The site on this DUF4304 domain-containing protein, from a marine sediment metagenome, posed a mixed chemical problem. A binder had to satisfy the backbone hydrogen-bonding groups of an exposed strand edge, cover a sheet face made of both polar and apolar side chains, and accommodate the charges on a neighboring helix and loop. All structures here were predictions, and every effect on binding was computed from them rather than measured.

Target sequence: MAKYASTTTVAPEKSRGEIERVLKRYGADGFQYATQGNRAGVAFTVNKIMVKISLTLPSEADDEIRLDRWGGVDYESRIKNRLDQALRQRWRALFLVVKAKLESVESGIETFEEAFMPHMVIPTGEHAGKTVGEIMLPTFTRALESGVMPKLLEMG

Starting binder: MLKKLKAAQSMLYKNKVLKADEATYINEDPIEVKGVFDENNKPVEMTVDGESFEDVLAEYKKEQQ

In the starting model, the binder's first strand paired with target Phe31, Tyr33 and Thr35, while its first helix lay across the sheet. Each mutant was compared with the parent sequence, meaning the best design up to that point.

The first mutant carried A23S, at a binder strand position where alanine rested against target Gln32 and Ala34. The predicted effect was strongly negative, and no reliable bound arrangement emerged. A hydroxyl may have been hard to satisfy in a snug space suited to a methyl group.

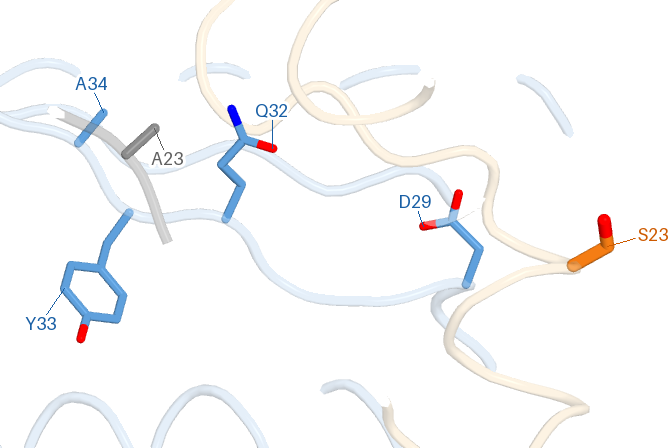
A23S overlaid on the parent's pose near target Gln32 and Ala34, with the old side chain gray, the new one orange and target residues blue. The close-ups each come from a single predicted structure, whose polar contacts are dashed; a bond that most other predictions lack is treated as absent in the text.

E22H and E28H were made together. Binder Glu22 had paired through its backbone with target Thr35, and Glu28, in a loop, had leaned on target Lys24. The mutant was predicted to bind better and became the parent sequence. His22 kept the backbone pairing, while His28 hydrogen-bonded to target Glu20 and the Ala28 backbone and lay against Lys24, Ala28 and Asp29. Removing an acid near Glu20 and Asp29 plausibly helped, although neither mutation was tested alone.

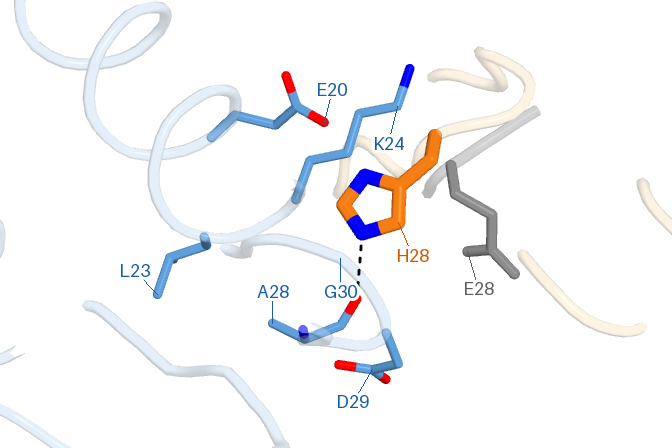
E28H among target Glu20, Lys24, Ala28 and Asp29.

Y25E and I26D changed adjacent binder strand residues. Tyr25 had hydrogen-bonded to the target's Asp29 backbone and covered Gly30 and Gln32; Ile26 had touched target Glu20 and paired with the Phe31 backbone. The pair was predicted to diminish binding sharply, leaving the complex uncertain. Placing carboxylates near the target's own acids was a likely cause.

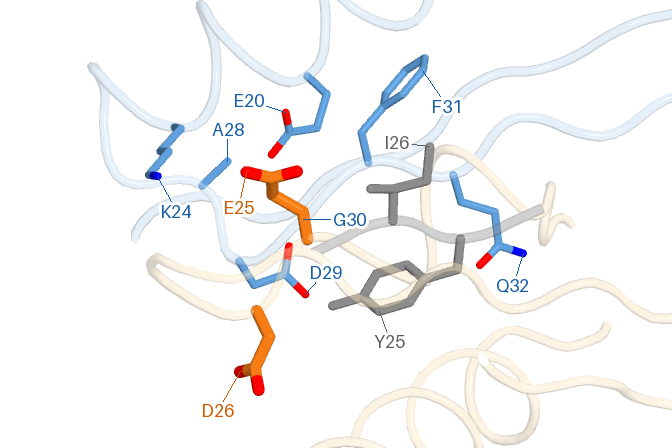
Y25E and I26D overlaid on the parent's pose near target Glu20, Asp29, Phe31 and Gln32.

Next, I26G removed that same isoleucine side chain, and D21E lengthened a binder residue that paired with target Thr35 and touched Gln36. The modelled interaction got much weaker, with no dependable placement of the binder. Glycine's flexibility may have loosened the pairing strand, but the glutamate could also have contributed.

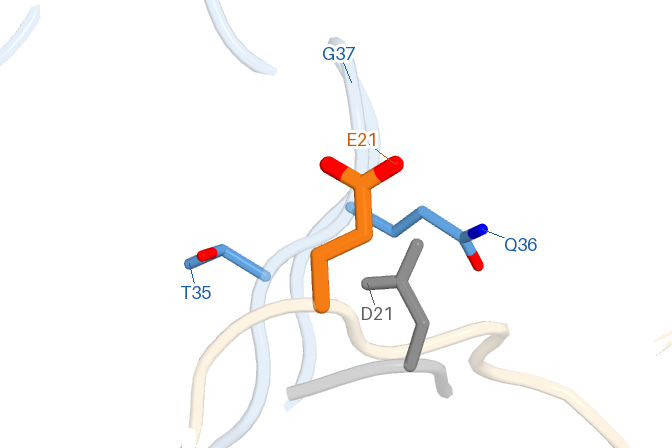
D21E beside target Thr35 and Gln36.

P30D replaced a proline in the binder's second strand that had no consistent target contact. It was predicted to boost binding and was carried forward. Asp30 formed a salt bridge with target Lys24, which apparently outweighed its closeness to the like-charged Glu20. Binder Tyr25 also gained a hydrogen bond to target Asp29 and contact with Phe31, while His28 traded several contacts for a backbone hydrogen bond with target Lys24.

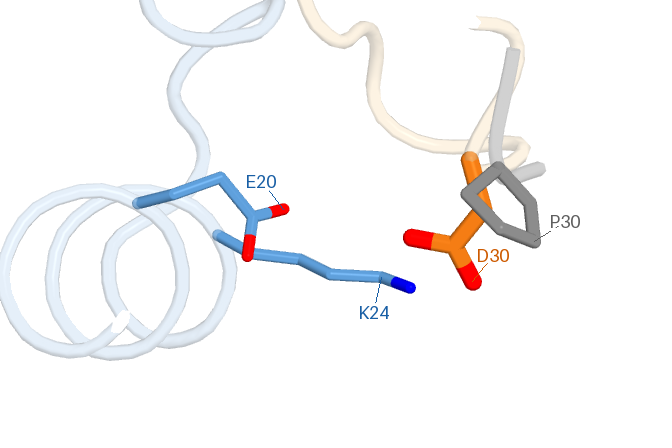
P30D beside target Glu20 and Lys24.

Y13M and L18F both lay in the binder helix. Tyr13 had touched target Met50, and Leu18 had sat among target Gln32, Ala34, Gly41, Ala43 and Lys52. This mutant was predicted to bind worse. Met13 made no lasting contact, and Phe18 reached target Val42 but lost Gln32. The ring may have fitted this shallow patch less well than leucine, though the lost Met50 contact was another candidate.

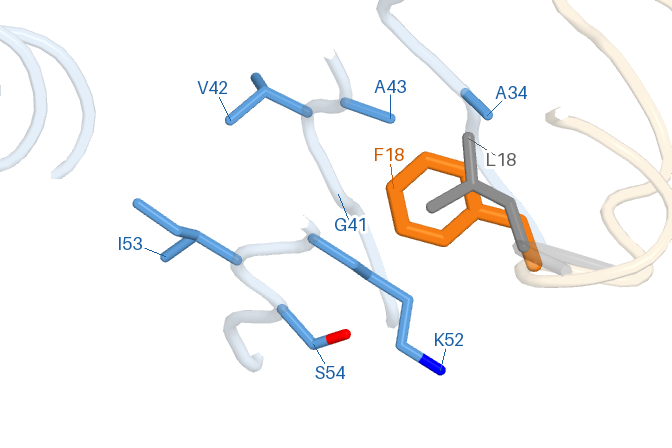
L18F over target Ala34, Gly41, Val42, Ala43 and Lys52.

Y13H, made alone, put a smaller ring in place of the binder tyrosine on target Met50. Predicted binding was essentially unchanged, and the parent sequence was retained. His13 still lay on Met50, suggesting that either ring could serve at this peripheral spot.

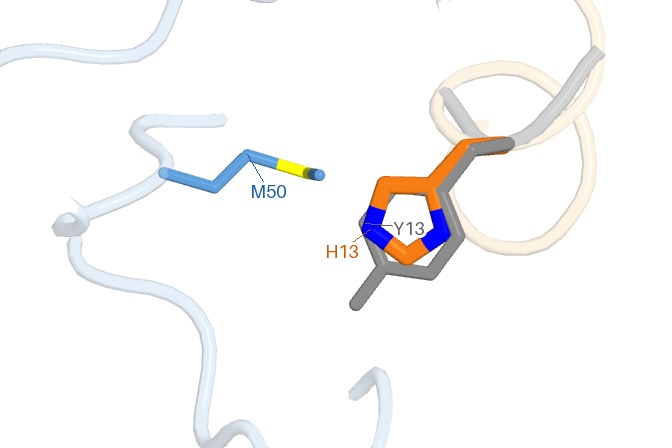
Y13H next to target Met50.

M11L was combined with H22E, a return to the starting residue. Binder Met11 had a hydrogen bond involving backbone with target Gln32, and His22 had paired with target Thr35. The predicted effect was strongly negative. Both hydrogen bonds disappeared and the new residues only grazed the target, while binder Tyr13 left Met50 and Lys14 left Gln32 and Ala43. Since Glu22 had paired normally in the starting design, the branched leucine may have displaced the helix, but this was not isolated.

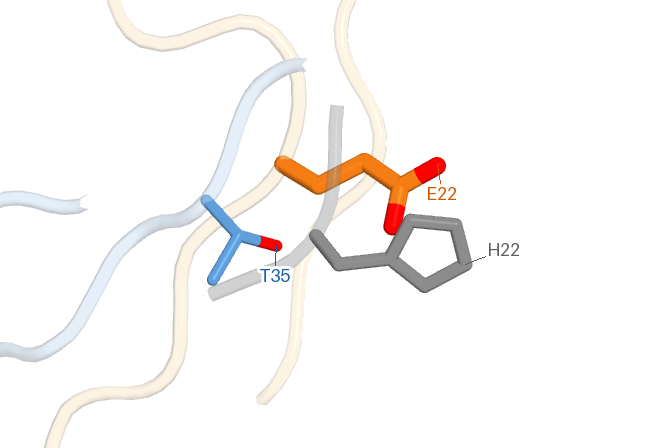
H22E near target Thr35.

M11Q and D21N altered the binder's contact with target Gln32 and the strand residue that met Thr35 and Gln36. Together they were expected to hurt binding badly. Gln11 hydrogen-bonded to Gln32 and Asn21 to Gln36, but position 21 no longer paired with Thr35, and binder Lys14 and Val17 lost some packing. The new side-chain bonds seemingly could not repay those losses.

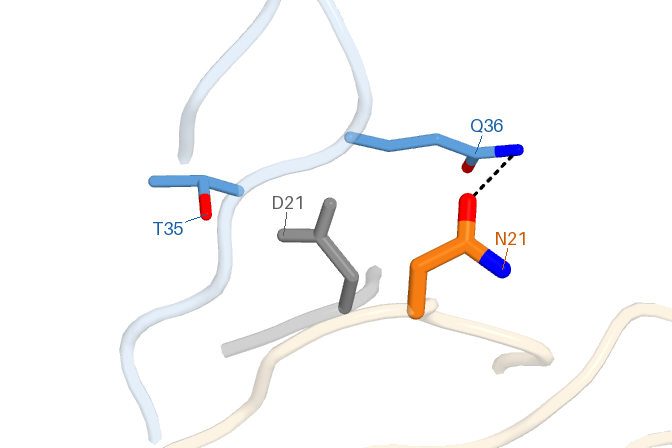
D21N beside target Thr35 and Gln36.

D21K and I26D changed both ends of the binder strand, where Asp21 paired with target Thr35 and Ile26 lay against target Glu20. The modelled interaction became far weaker. Lys21 made a backbone hydrogen bond with Gln36 instead of Thr35. Asp26 stayed paired with Phe31 but lost Glu20, and binder His28 lost its bonds to the target's Asp29 backbone. Fraying at both ends, perhaps with repulsion from Glu20, could explain this.

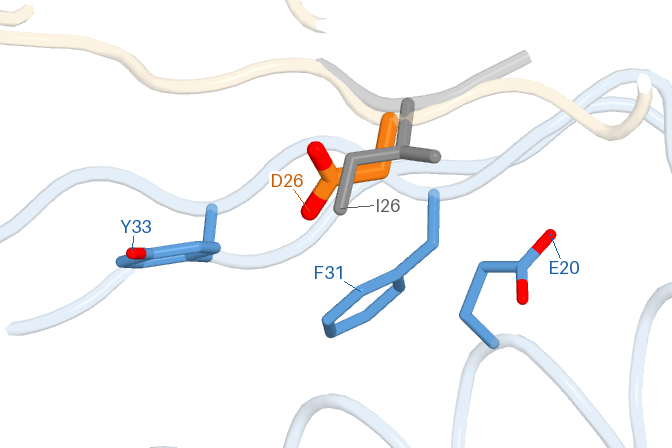
I26D near target Glu20, Phe31 and Tyr33.

Y25T removed the binder ring that spanned target Gly30, Phe31 and Gln32 and hydrogen-bonded to Asp29. On its own it was predicted to diminish binding greatly. Thr25 touched and hydrogen-bonded to Gln32 but reached none of the others. Threonine generally suits strands, so the loss probably reflected tyrosine's reach and broad surface.

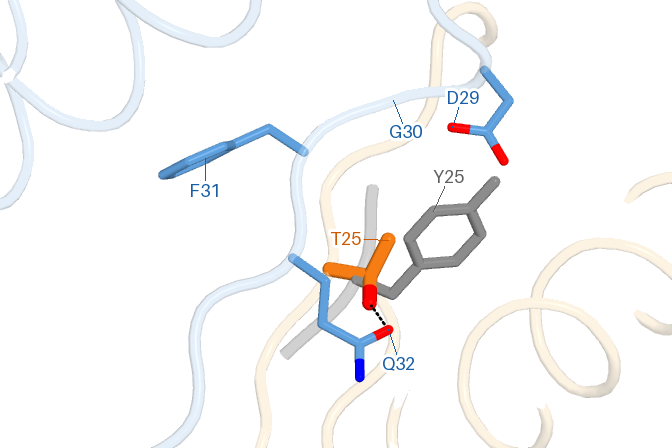
Y25T near target Asp29, Gly30, Phe31 and Gln32.

A20G and I26V each removed a methyl group, from a binder loop residue on target Ala34 and Thr35 and from the strand residue on target Glu20. The predicted effect was positive, and this became the parent sequence. Gly20 only brushed the target, Val26 preserved isoleucine's contacts, and binder Leu18 gained target Val42. These small differences did not clearly explain the gain, though a more flexible loop may have let the helix settle.

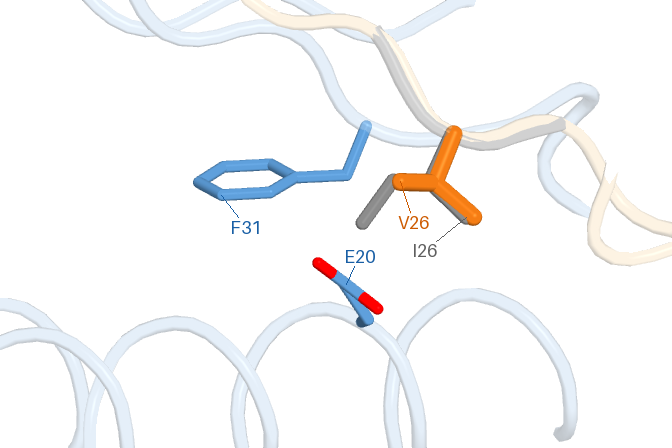
I26V beside target Glu20 and Phe31.

L18D and Y25R put charges in place of the binder leucine over target Ala34 and Gly41 to Ala43 and the tyrosine bonded to target Asp29. The mutant was predicted to bind far worse, and its bound position could not be modelled with confidence. Burying aspartate on a largely apolar patch was probably costly, and arginine may not have substituted for the ring despite the nearby acid.

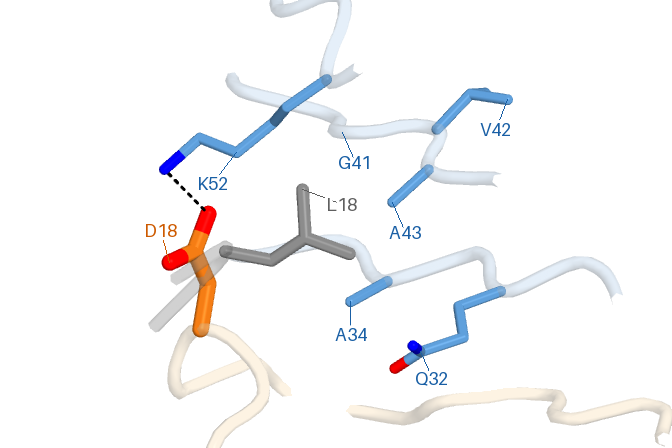
L18D among target Gln32, Ala34, Gly41, Ala43 and Lys52.

L18Y and Y25L swapped the residues at those same binder positions, over the sheet face and beside target Asp29. The modelled interaction got much weaker, and no trustworthy complex resulted. Tyr18 may have been too bulky, while leucine at 25 had no hydroxyl to offer Asp29.

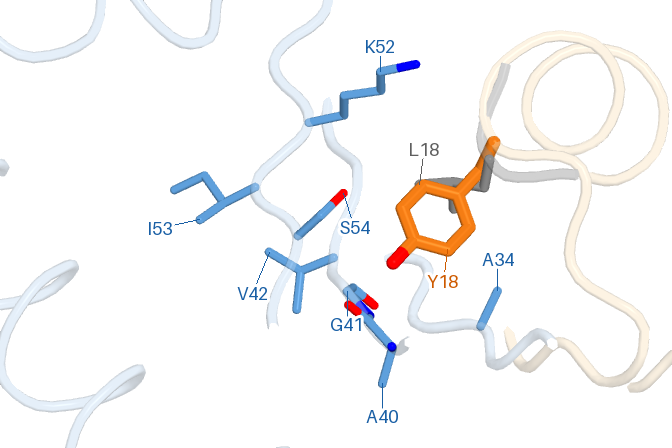
L18Y near target Ala34, Gly41, Val42 and Lys52.

K16E reversed the charge of a binder helix residue with no regular target contact. The predicted effect was neutral, so the mutation was not kept. Glu16 likewise stayed clear of the target, which probably explained the indifference.

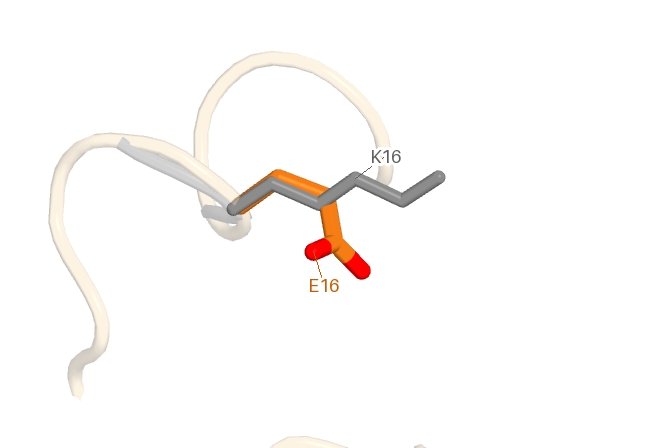
K16E, with no target residue close enough to be drawn.

V17A shortened a binder helix residue that touched target Met50, Lys52, Val121 and Gly129. Predicted binding stayed about level, and the parent sequence stood. Ala17 gave up that packing but made a backbone hydrogen bond with target Lys52, and binder Asp21 gained a hydrogen bond to target Gln36, possibly in compensation.

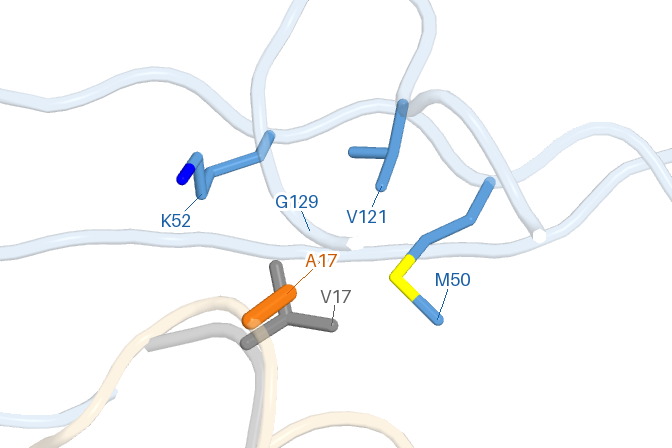
V17A near target Met50, Lys52, Val121 and Gly129.

The best design overall carried A20G, E22H, I26V, E28H and P30D. It was predicted to bind far better than the starting binder, with a confidently modelled interface.

Final binder: MLKKLKAAQSMLYKNKVLKGDHATYVNHDDIEVKGVFDENNKPVEMTVDGESFEDVLAEYKKEQQ

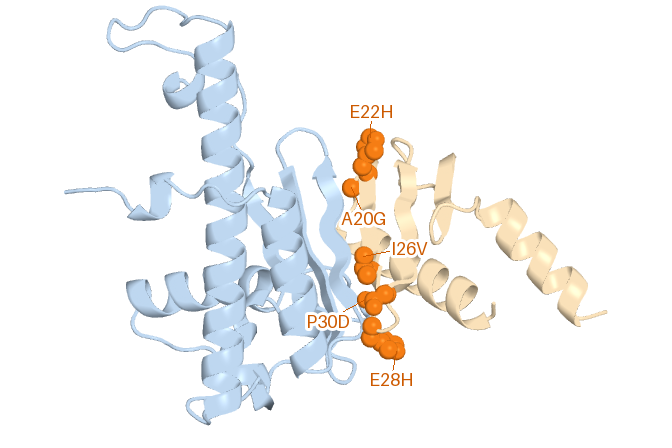
The final complex, with the target pale blue, the binder pale orange and side chains that differ from the start as orange spheres.

Overall, the predictions favored a binder strand paired along target Phe31, Tyr33 and Thr35, with a small apolar Ala23 over Ala34, a Tyr25 reaching Asp29, and a beta-branched hydrophobic residue at 26. Beside the target helix, they favored Asp30 opposite Lys24, along with His28, which arrived together with His22. On the binder helix, Leu18 suited the patch around target Ala34 and Ala43, and Lys14, never mutated, formed a salt bridge with target Asp29. Binder positions 13, 16 and 17 tolerated histidine, glutamate and alanine, respectively.

The clearest changes to avoid, in these models, were serine at binder position 23 and threonine at 25. Replacing Met11 or Asp21, putting a ring or an acid at 18, and using aspartate or glycine at 26 also accompanied weaker predicted binding, though only in double mutants where the blame could not be divided.